Engineer: The target is a DUF3297 domain-containing protein from Comamonadaceae, possibly just one domain of it. The binder is a nanobody, numbered sequentially along its chain.

Target sequence: MTDAVQRPELPDHLSIDPRSKFHVPAVFEHDIGIRFNGKERFDVEEYCVSEGWIKVPAGKTVDRKGRPLLLTLKGTVEAFYK

Starting binder: QVQLVETGGGLVQAGGSLRLSCATSGFSIYYSTLGWYRQAPGKERELVASITDGGTTKYADSVKGRFTISRDNAKNTISLEMNSLKPDDTAVYYCNIRTYGFNKTDNWGQGTQVTVSS

Predicted complex (target, then binder):
């Protein structure tokens, strides 16, 4: 039996994309911060803490639907509620 | 720095049409809900139309069938096509961009006046 939790634990792997299997709508009802290599980033679209990477826009480049193309950056990742 | 600039307002006769545009700079609108709001003198700002990142639209009852919101994610623009305008549509119109995800922001333009004469 799960209790009603106001702030669910942040997943190890999380995406802002609603089509991703790593999308967890409940956590996005709160403000989430991401630090990468000790510095907060504001352009993250997906992270994995255990594997040590984030995905961020590759500049202004978009696909035919206007979605940003993504780069994967390897490093130390911390996710936290603000 | 994020900037939102509305264009396309002005004076129009009742029954006429206007097309409002909002150009954005400084971020992609892709993971955002976009909206047009309006405020007449002495009234609170009200939602006119919104469109989600998936394309789901919502309209105020007073504008359904007359107004159409659209988005162009590749050009980073939002539009409101306003047809069959009525004097009651007279207001300052504001574009609004609410990002979701890890960096939520709520951004407003400065507004553009729409005046519909009878």
């Amino acid at each position: 039996m799960t209790d009603a939790v106001q702030r669910p634990e942040l997943p190890d792997h999380l995406s802002i994309d609603p089509r991703s299997k790593f999308h967890v709508p409940a956590v996005f009802e709160h403000d989430i911060g991401i630090r990468f290599n000790g510095k907060e980033r504001f352009d993250v679209e997906e992270y994995c803490v255990s594997e040590g990477w984030i995905k961020v826009p590759a500049g202004k480049t978009v696909d035919r639907k206007g979605r940003p193309l993504l780069l994967t950056l390897k490093g130390t990742v911390e996710a936290f509620y603000k | 720095q994020v900037q939102l600039v509305e264009t396309g307002g002005g004076l129009v006769q009742a029954g006429g049409s206007l097309r409002l545009s909002c150009a954005t700079s400084g971020f992609s609108i892709y993971y955002s809900t976009l909206g047009w709001y309006r405020q007449a003198p002495g009234k609170e700002r009200e939602l006119v139309a919104s469109i989600t990142d998936g394309g789901t639209t919502k309209y105020a009852d007073s504008v359904k069938g007359r107004f159409t919101i659209s988005r162009d994610n590749a050009k980073n623009t939002i539009s409101l096509e306003m047809n069959s305008l009525k004097p009651d549509d007279t207001a300052v119109y504001y574009c609004n961009i609410r990002t979701y995800g890890f960096n939520k922001t709520d951004n407003w333009g400065q507004g553009t006046q729409v005046t519909v004469s009878s």

What does the site look like?

Analyst: It combines a hydrophobic patch, including target Leu14, Ile16, Phe28, Ile32, Ile34, Val44 and Tyr47, with loops around target Pro18 and Pro68. The binder's CDR3 loop meets the patch, and CDR1 reaches the loops. All structures and binding effects here are a model's predictions, not measurements.

Engineer: How would binding shift if the binder took on Tyr30Phe, Asp53Ser and Gly54Ile?

Analyst: It is predicted to strengthen, so this mutant becomes the baseline. In CDR1, Phe30 keeps the packing against target Gly66, Arg67 and Pro68 and adds Lys65. In CDR2, which previously hardly reached the target, Ser53 gains a backbone hydrogen bond to target Arg19, while Ile54 rests against target Pro18 and Arg19. The added nonpolar contact plausibly helps, though no single change can take the credit.

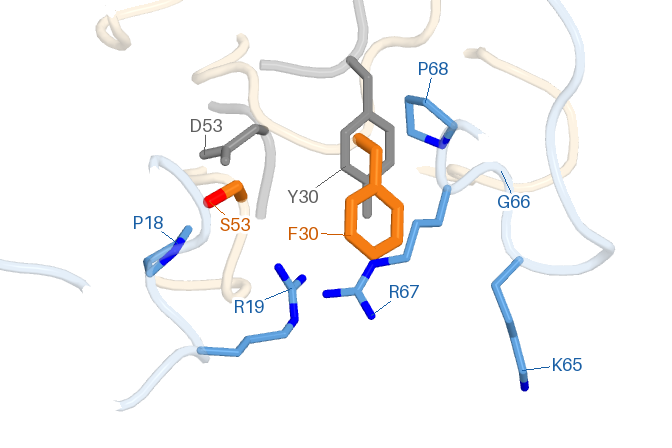
Tyr30Phe and Asp53Ser near target Pro18, Arg19 and Lys65 to Pro68, with old side chains gray, new ones orange and target residues blue. Each close-up shows one of several predicted models, with close polar atoms joined by dashes; the discussion ignores those that don't recur across predictions.

Engineer: Summarise the binding consequence of Phe30Met, Ile54Gln and Gly101Pro.

Analyst: Greatly reduced binding is expected, and the model finds no reliable arrangement. The changes replace both side chains that cover the target's Pro68 and Pro18 loops from positions 30 and 54, and proline may constrain CDR3. Any of these could be responsible.

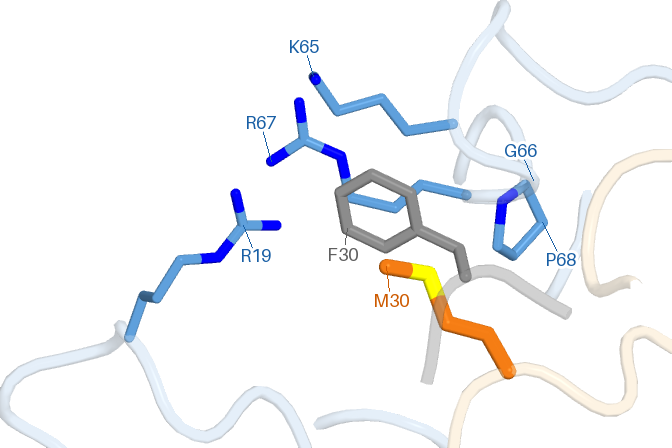
Phe30Met with target Arg19 and Lys65 to Pro68.

Engineer: Does Ser28Asn with Tyr100Leu help or hurt?

Analyst: It helps in the prediction, and both changes join the baseline. Like serine, Asn28 in CDR1 hydrogen-bonds to the backbone of target Gly66 and lies against Pro68. Leu100 in CDR3 only grazes target Phe28, as tyrosine does. These contacts don't explain the gain.

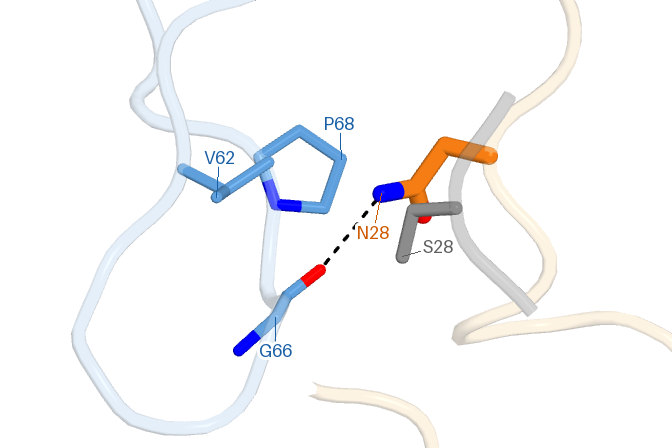
Ser28Asn with target Val62, Gly66 and Pro68.

Engineer: Is binding preserved, improved or reduced following Gly101Ile, Asn103Ser and Lys104Ser?

Analyst: Sharply reduced, the model suggests, with no dependable placement of the binder. In the baseline, Asn103 lies against target Phe42, while Lys104 hydrogen-bonds to the backbone of target Phe28 and His30 and pairs with Asp31. Serines may be too short to substitute, and isoleucine may crowd position 101.

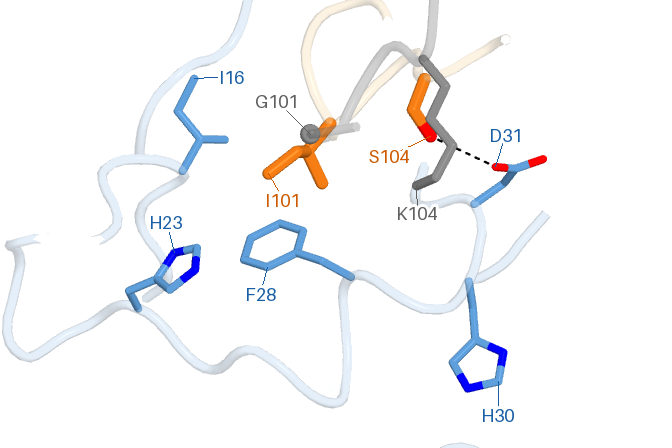
Gly101Ile and Lys104Ser with target Ile16, Phe28, His30 and Asp31.

Engineer: Evaluate Ser53Tyr against the baseline.

Analyst: It is predicted to underperform by a wide margin. Ser53 now only brushes target Pro18 and Arg19. Tyrosine settles against Pro18, but the binder's Ile54 loses its contact with target Arg19. The ring may win its own contact by displacing a useful neighbour.

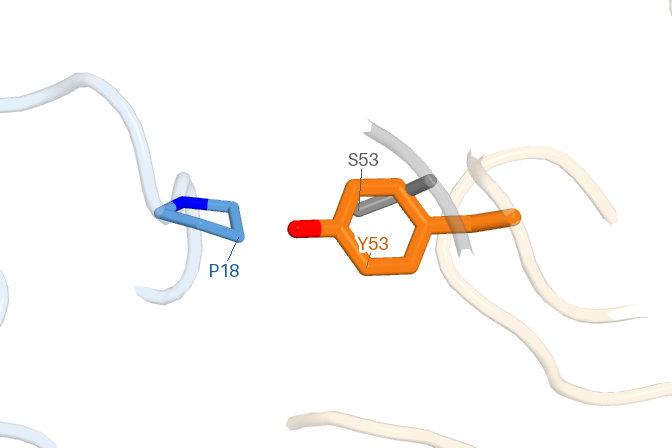
Ser53Tyr with target Pro18.

Engineer: Does the mutant with Asn28Tyr, Phe30Gln and Asn103Tyr bind more tightly than the baseline?

Analyst: No, far less tightly in the prediction, and its placement is uncertain. The changes replace Asn28, which bonds to target Gly66, and remove the ring lying along that same loop. They also add bulk beside target Phe42. Their effects can't be separated.

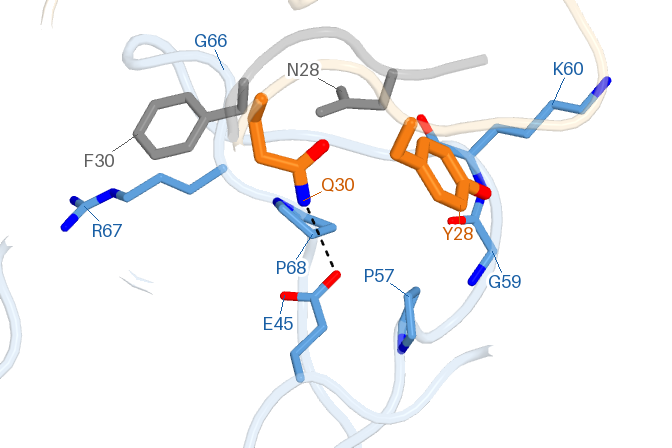
Asn28Tyr and Phe30Gln with target residues including Gly66, Arg67 and Pro68.

Engineer: How would binding shift with Tyr31Thr, Ile54Val and Phe102Leu?

Analyst: It is expected to weaken greatly. The binder shifts, and position 31 trades target Ile16, Asp17, Pro18, Glu45 and Arg67 for Pro57. Val54 loses steady contact, and Asn28 lets go of target Gly66 and Pro68. Leu102 still reaches the hydrophobic patch and adds a backbone bond with target Val44, but the smaller side chains apparently cannot hold the original arrangement.

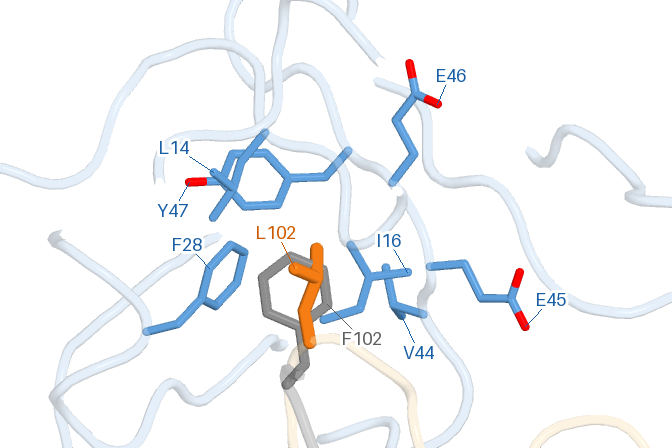
Phe102Leu with target Leu14, Ile16, Phe28 and Val44 to Tyr47.

Engineer: What is the binding consequence of Thr99Ser?

Analyst: Enhanced binding is predicted, and Ser99 enters the baseline. Neither residue steadily touches the target, so contacts offer no explanation. Losing the methyl group might let CDR3 settle more comfortably.

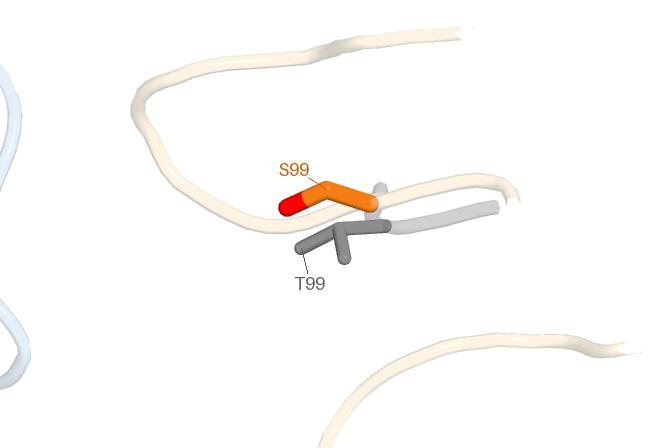
Thr99Ser, with no target residue close enough to draw.

Engineer: Does Phe30Tyr with Lys104Ile help or hurt?

Analyst: It hurts, according to the model. Tyr30 loses target Lys65. Ile104 exchanges lysine's bonds to target Phe28 and His30 for packing along Glu29 to Asp31 and a backbone bond to Asp31. Binder Asn103 leaves target Phe42, and new hydrogen bonds to target Ile32 and Lys82 apparently don't compensate.

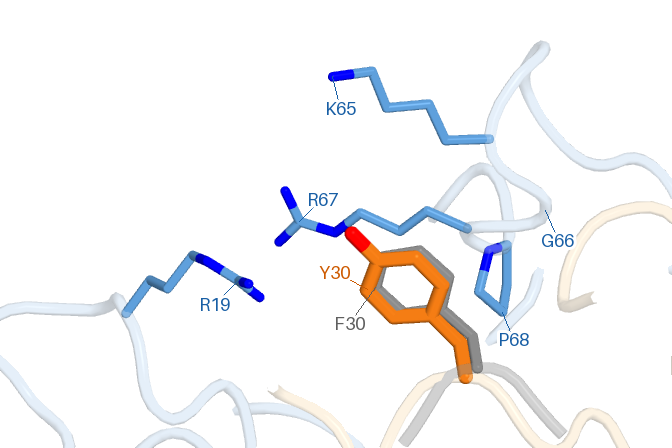
Phe30Tyr with target Arg19 and Lys65 to Pro68.

Engineer: Is binding preserved, improved or reduced following Phe30Tyr, Asn103Gly and Lys104Arg?

Analyst: Predicted binding is greatly reduced. Tyr30 again loses target Lys65, and Gly103 gives up target Phe42 while gaining a backbone bond with Ile32. Arg104 forms a salt bridge with target Asp31 but drops the bonds to Phe28 and His30. A new charge pair need not repay the contacts lost around it.

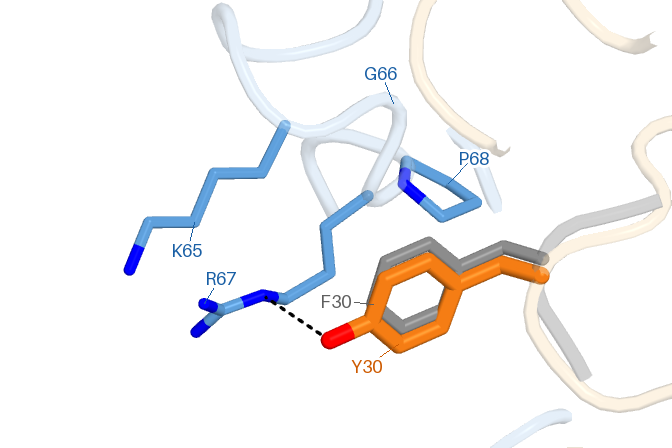
Phe30Tyr with target Lys65, Gly66, Arg67 and Pro68.

Engineer: How does Gly101Ser compare with the baseline?

Analyst: It is expected to underperform. Both residues only skim target Ile16 and Phe28. Nearby, binder Phe102 and Asn103 gain hydrogen bonds to target Ile32 and Lys82, while Lys104 loses its bond to target His30. Glycine may permit a loop shape that even a small side chain disturbs.

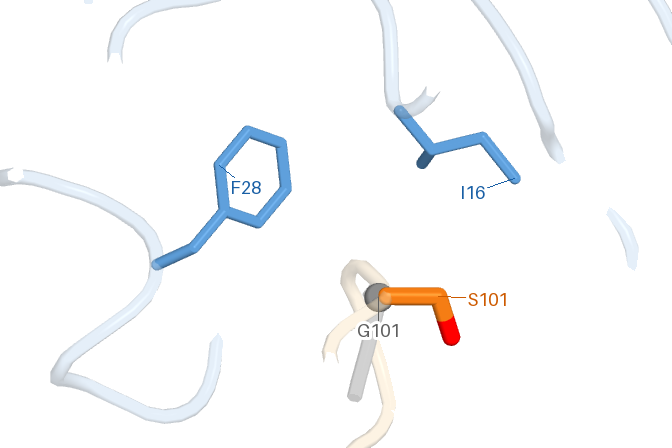
Gly101Ser with target Ile16 and Phe28.

Engineer: Does the mutant with Phe30Asp and Ile54Trp bind more tightly?

Analyst: No, it is modelled to bind much less tightly, with no trustworthy complex. Aspartate might seem suited to target Lys65 and Arg67, but it cannot reproduce a ring's packing along their loop. Tryptophan may also be too large beside target Pro18 and Arg19.

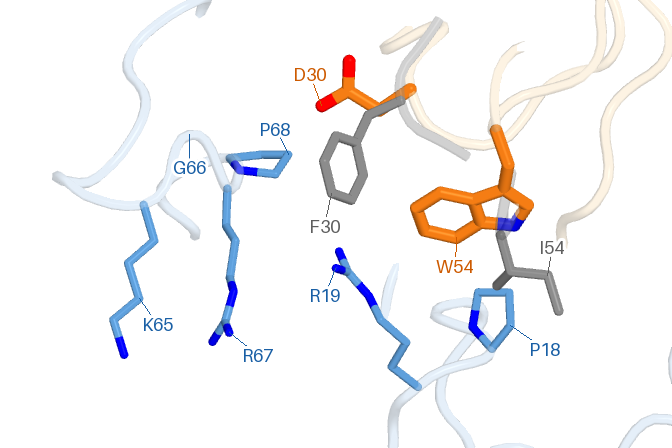
Phe30Asp and Ile54Trp with target Pro18, Arg19 and Lys65 to Pro68.

Engineer: How would binding shift with Gly101His, Phe102Gly and Asn103Ala?

Analyst: It is predicted to weaken severely, and no clear binding arrangement emerges. Gly102 leaves no side chain for the hydrophobic patch. That is a plausible cause, though both neighbours change too.

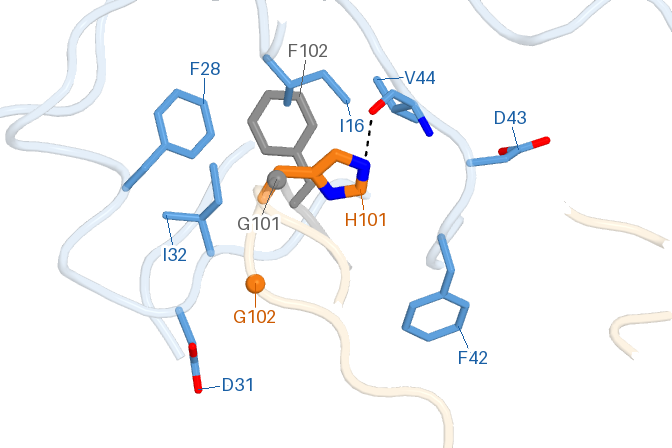
Phe102Gly and Gly101His with target residues including Ile16, Phe28, Ile32 and Val44.

Engineer: Summarise the consequence of Phe102Tyr.

Analyst: Greatly reduced binding is predicted. Tyr102 leaves the hydrophobic patch and rests against target Phe42. The binder shifts, with Leu100 moving onto target Leu14 and Phe28, while Tyr31 and Ile54 lose target Pro18 and Arg19 respectively. Only a hydroxyl is added, which suggests the patch lacks the room or a bonding partner for it.

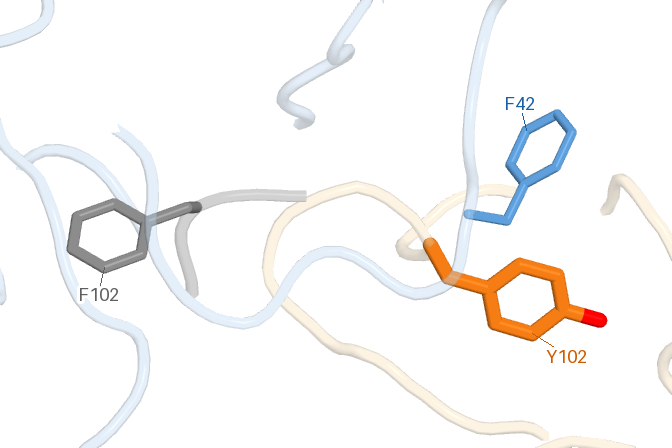
Phe102Tyr with target Phe42, the old binder laid onto the new pose.

Engineer: Does Tyr31Leu with Leu100Phe help or hurt?

Analyst: Neither, as far as the model can tell, so the baseline stays. Leu31 keeps target Ile16 and Asp17 but loses Pro18, Glu45 and the bond to Arg67. Position 100 still hardly reaches target Phe28. Binder Ser53 gains a bond to target Arg19 and Lys104 a salt bridge with target Asp31, perhaps offsetting the losses.

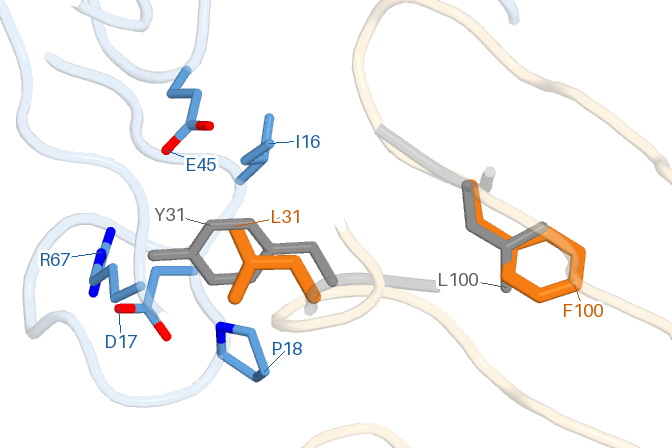
Tyr31Leu and Leu100Phe with target Ile16 to Pro18, Glu45 and Arg67.

Engineer: Is binding preserved, improved or reduced following Thr52Asp, Lys104Trp and Asp106Glu?

Analyst: Greatly improved in the prediction, and all three join the baseline. In place of lysine's bonds to target Phe28 and His30, Trp104 lies along target Glu29, His30 and Asp31, with a backbone bond to Asp31. Binder Asn103 adds backbone bonds to target Asp31 and Ile32 while keeping Phe42. The broad indole ring may seat CDR3 against this stretch. Positions 52 and 106 make no steady contact before or after, but could contribute indirectly.

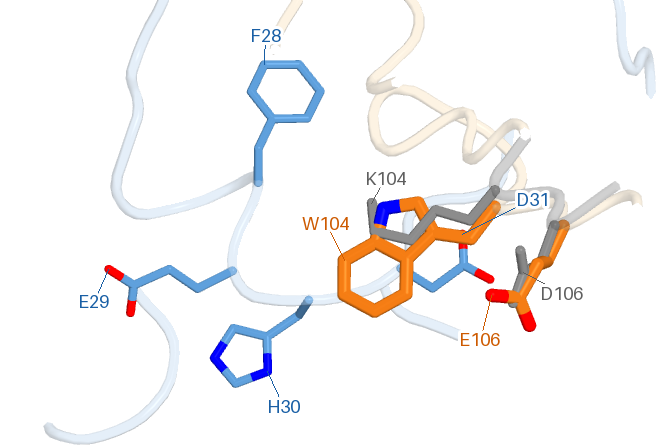
Lys104Trp and Asp106Glu with target Phe28 to Asp31.

Engineer: Evaluate Asn28Ser with Phe102Leu against the baseline.

Analyst: It is expected to fall far short. Ser28 keeps asparagine's contacts, but Leu102 no longer reaches target Ile32 and Ile34. Binder Asn103 loses its bond to target Asp31, and Trp104 loses target Glu29 and His30. This suggests that underfilling the patch loosens the neighbouring loop, although the change at 28 may also cost something.

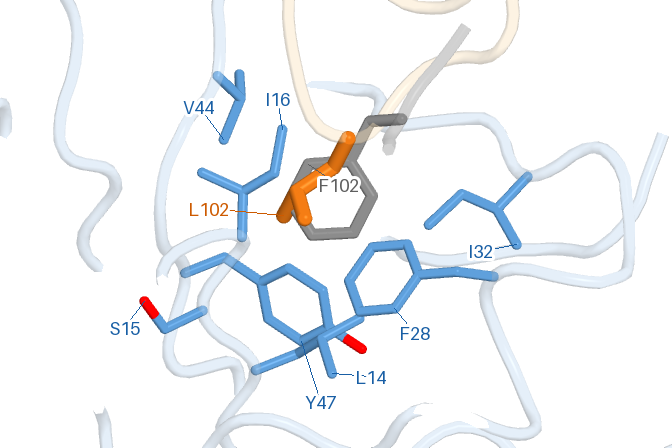
Phe102Leu with target residues including Leu14, Phe28, Ile32 and Tyr47.

Engineer: Does the mutant with Ile54Leu, Asn103Gly and Trp104Arg bind more tightly?

Analyst: No, much less tightly by prediction. Leu54 keeps target Pro18 and Arg19, but Gly103 loses target Phe42 and the bond to Asp31. Arg104 pairs with target Asp31 and bonds to the Phe28 backbone, giving up Glu29 and His30. Those polar contacts seem a poor exchange for the lost packing.

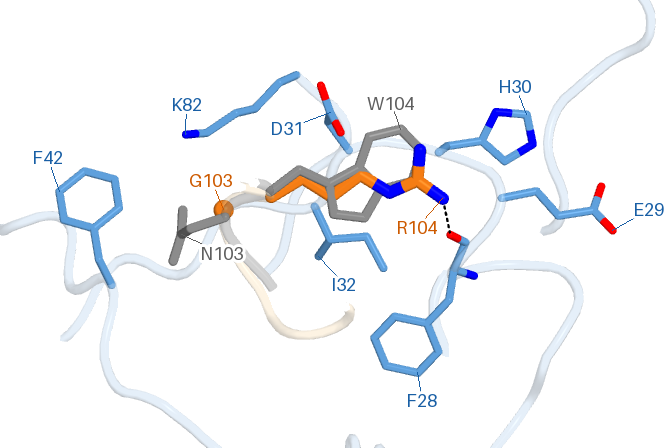
Trp104Arg and Asn103Gly with target Phe28 to Ile32, Phe42 and Lys82.

Engineer: How would binding shift with Phe102Asn?

Analyst: It is predicted to weaken greatly, and the binder can't be placed reliably. A small polar amide replaces the ring spanning the hydrophobic patch, where it would presumably cover less surface and be costly to bury.

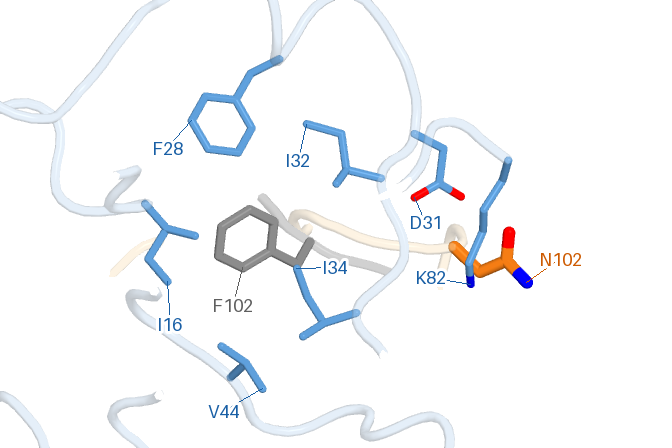
Phe102Asn laid onto the earlier design's pose, with target residues including Ile16, Phe28, Ile32 and Ile34.

Engineer: Which design comes out best overall?

Analyst: The one carrying Ser28Asn, Tyr30Phe, Thr52Asp, Asp53Ser, Gly54Ile, Thr99Ser, Tyr100Leu, Lys104Trp and Asp106Glu. It is predicted to bind far better than the start, with a confidently modelled interface.

Final binder: QVQLVETGGGLVQAGGSLRLSCATSGFNIFYSTLGWYRQAPGKERELVASIDSIGTTKYADSVKGRFTISRDNAKNTISLEMNSLKPDDTAVYYCNIRSLGFNWTENWGQGTQVTVSS

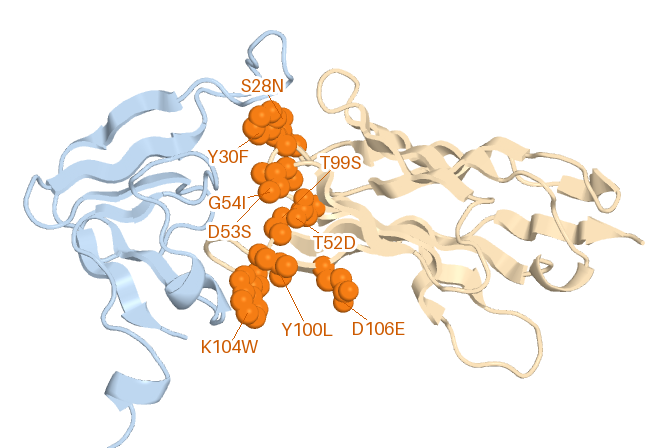
The final complex, with the target pale blue, the binder pale orange and side chains that differ from the start as orange spheres.

Engineer: What does this target want from a binder?

Analyst: The predictions favor phenylalanine at binder position 102, filling the hydrophobic patch. Tyrosine and asparagine each do badly there alone, as do the combinations containing leucine or glycine. Around it, they favor a flexible Gly101, an Asn103 that touches target Phe42 while its backbone bonds to Asp31 and Ile32, and a broad Trp104 along target Glu29 to Asp31.

On the flanks, they favor a hydrogen-bonding Asn28 and a nonpolar Phe30 ring against the target's Lys65 to Pro68 loop, and a small Ser53 beside a hydrophobic Ile54 at target Pro18 and Arg19. Binder Tyr31 covers target Ile16 and Asp17, where leucine also appears tolerable, and Ser99 is preferred to threonine despite making no steady contact. The preferences at 28, 30, 31, 54, 103 and 104 come from combined changes and are less certain.

The predictions argue against polar or smaller residues at 102, bulk at 53, a side chain at 101, and giving up packing at 103 and 104 for a salt bridge.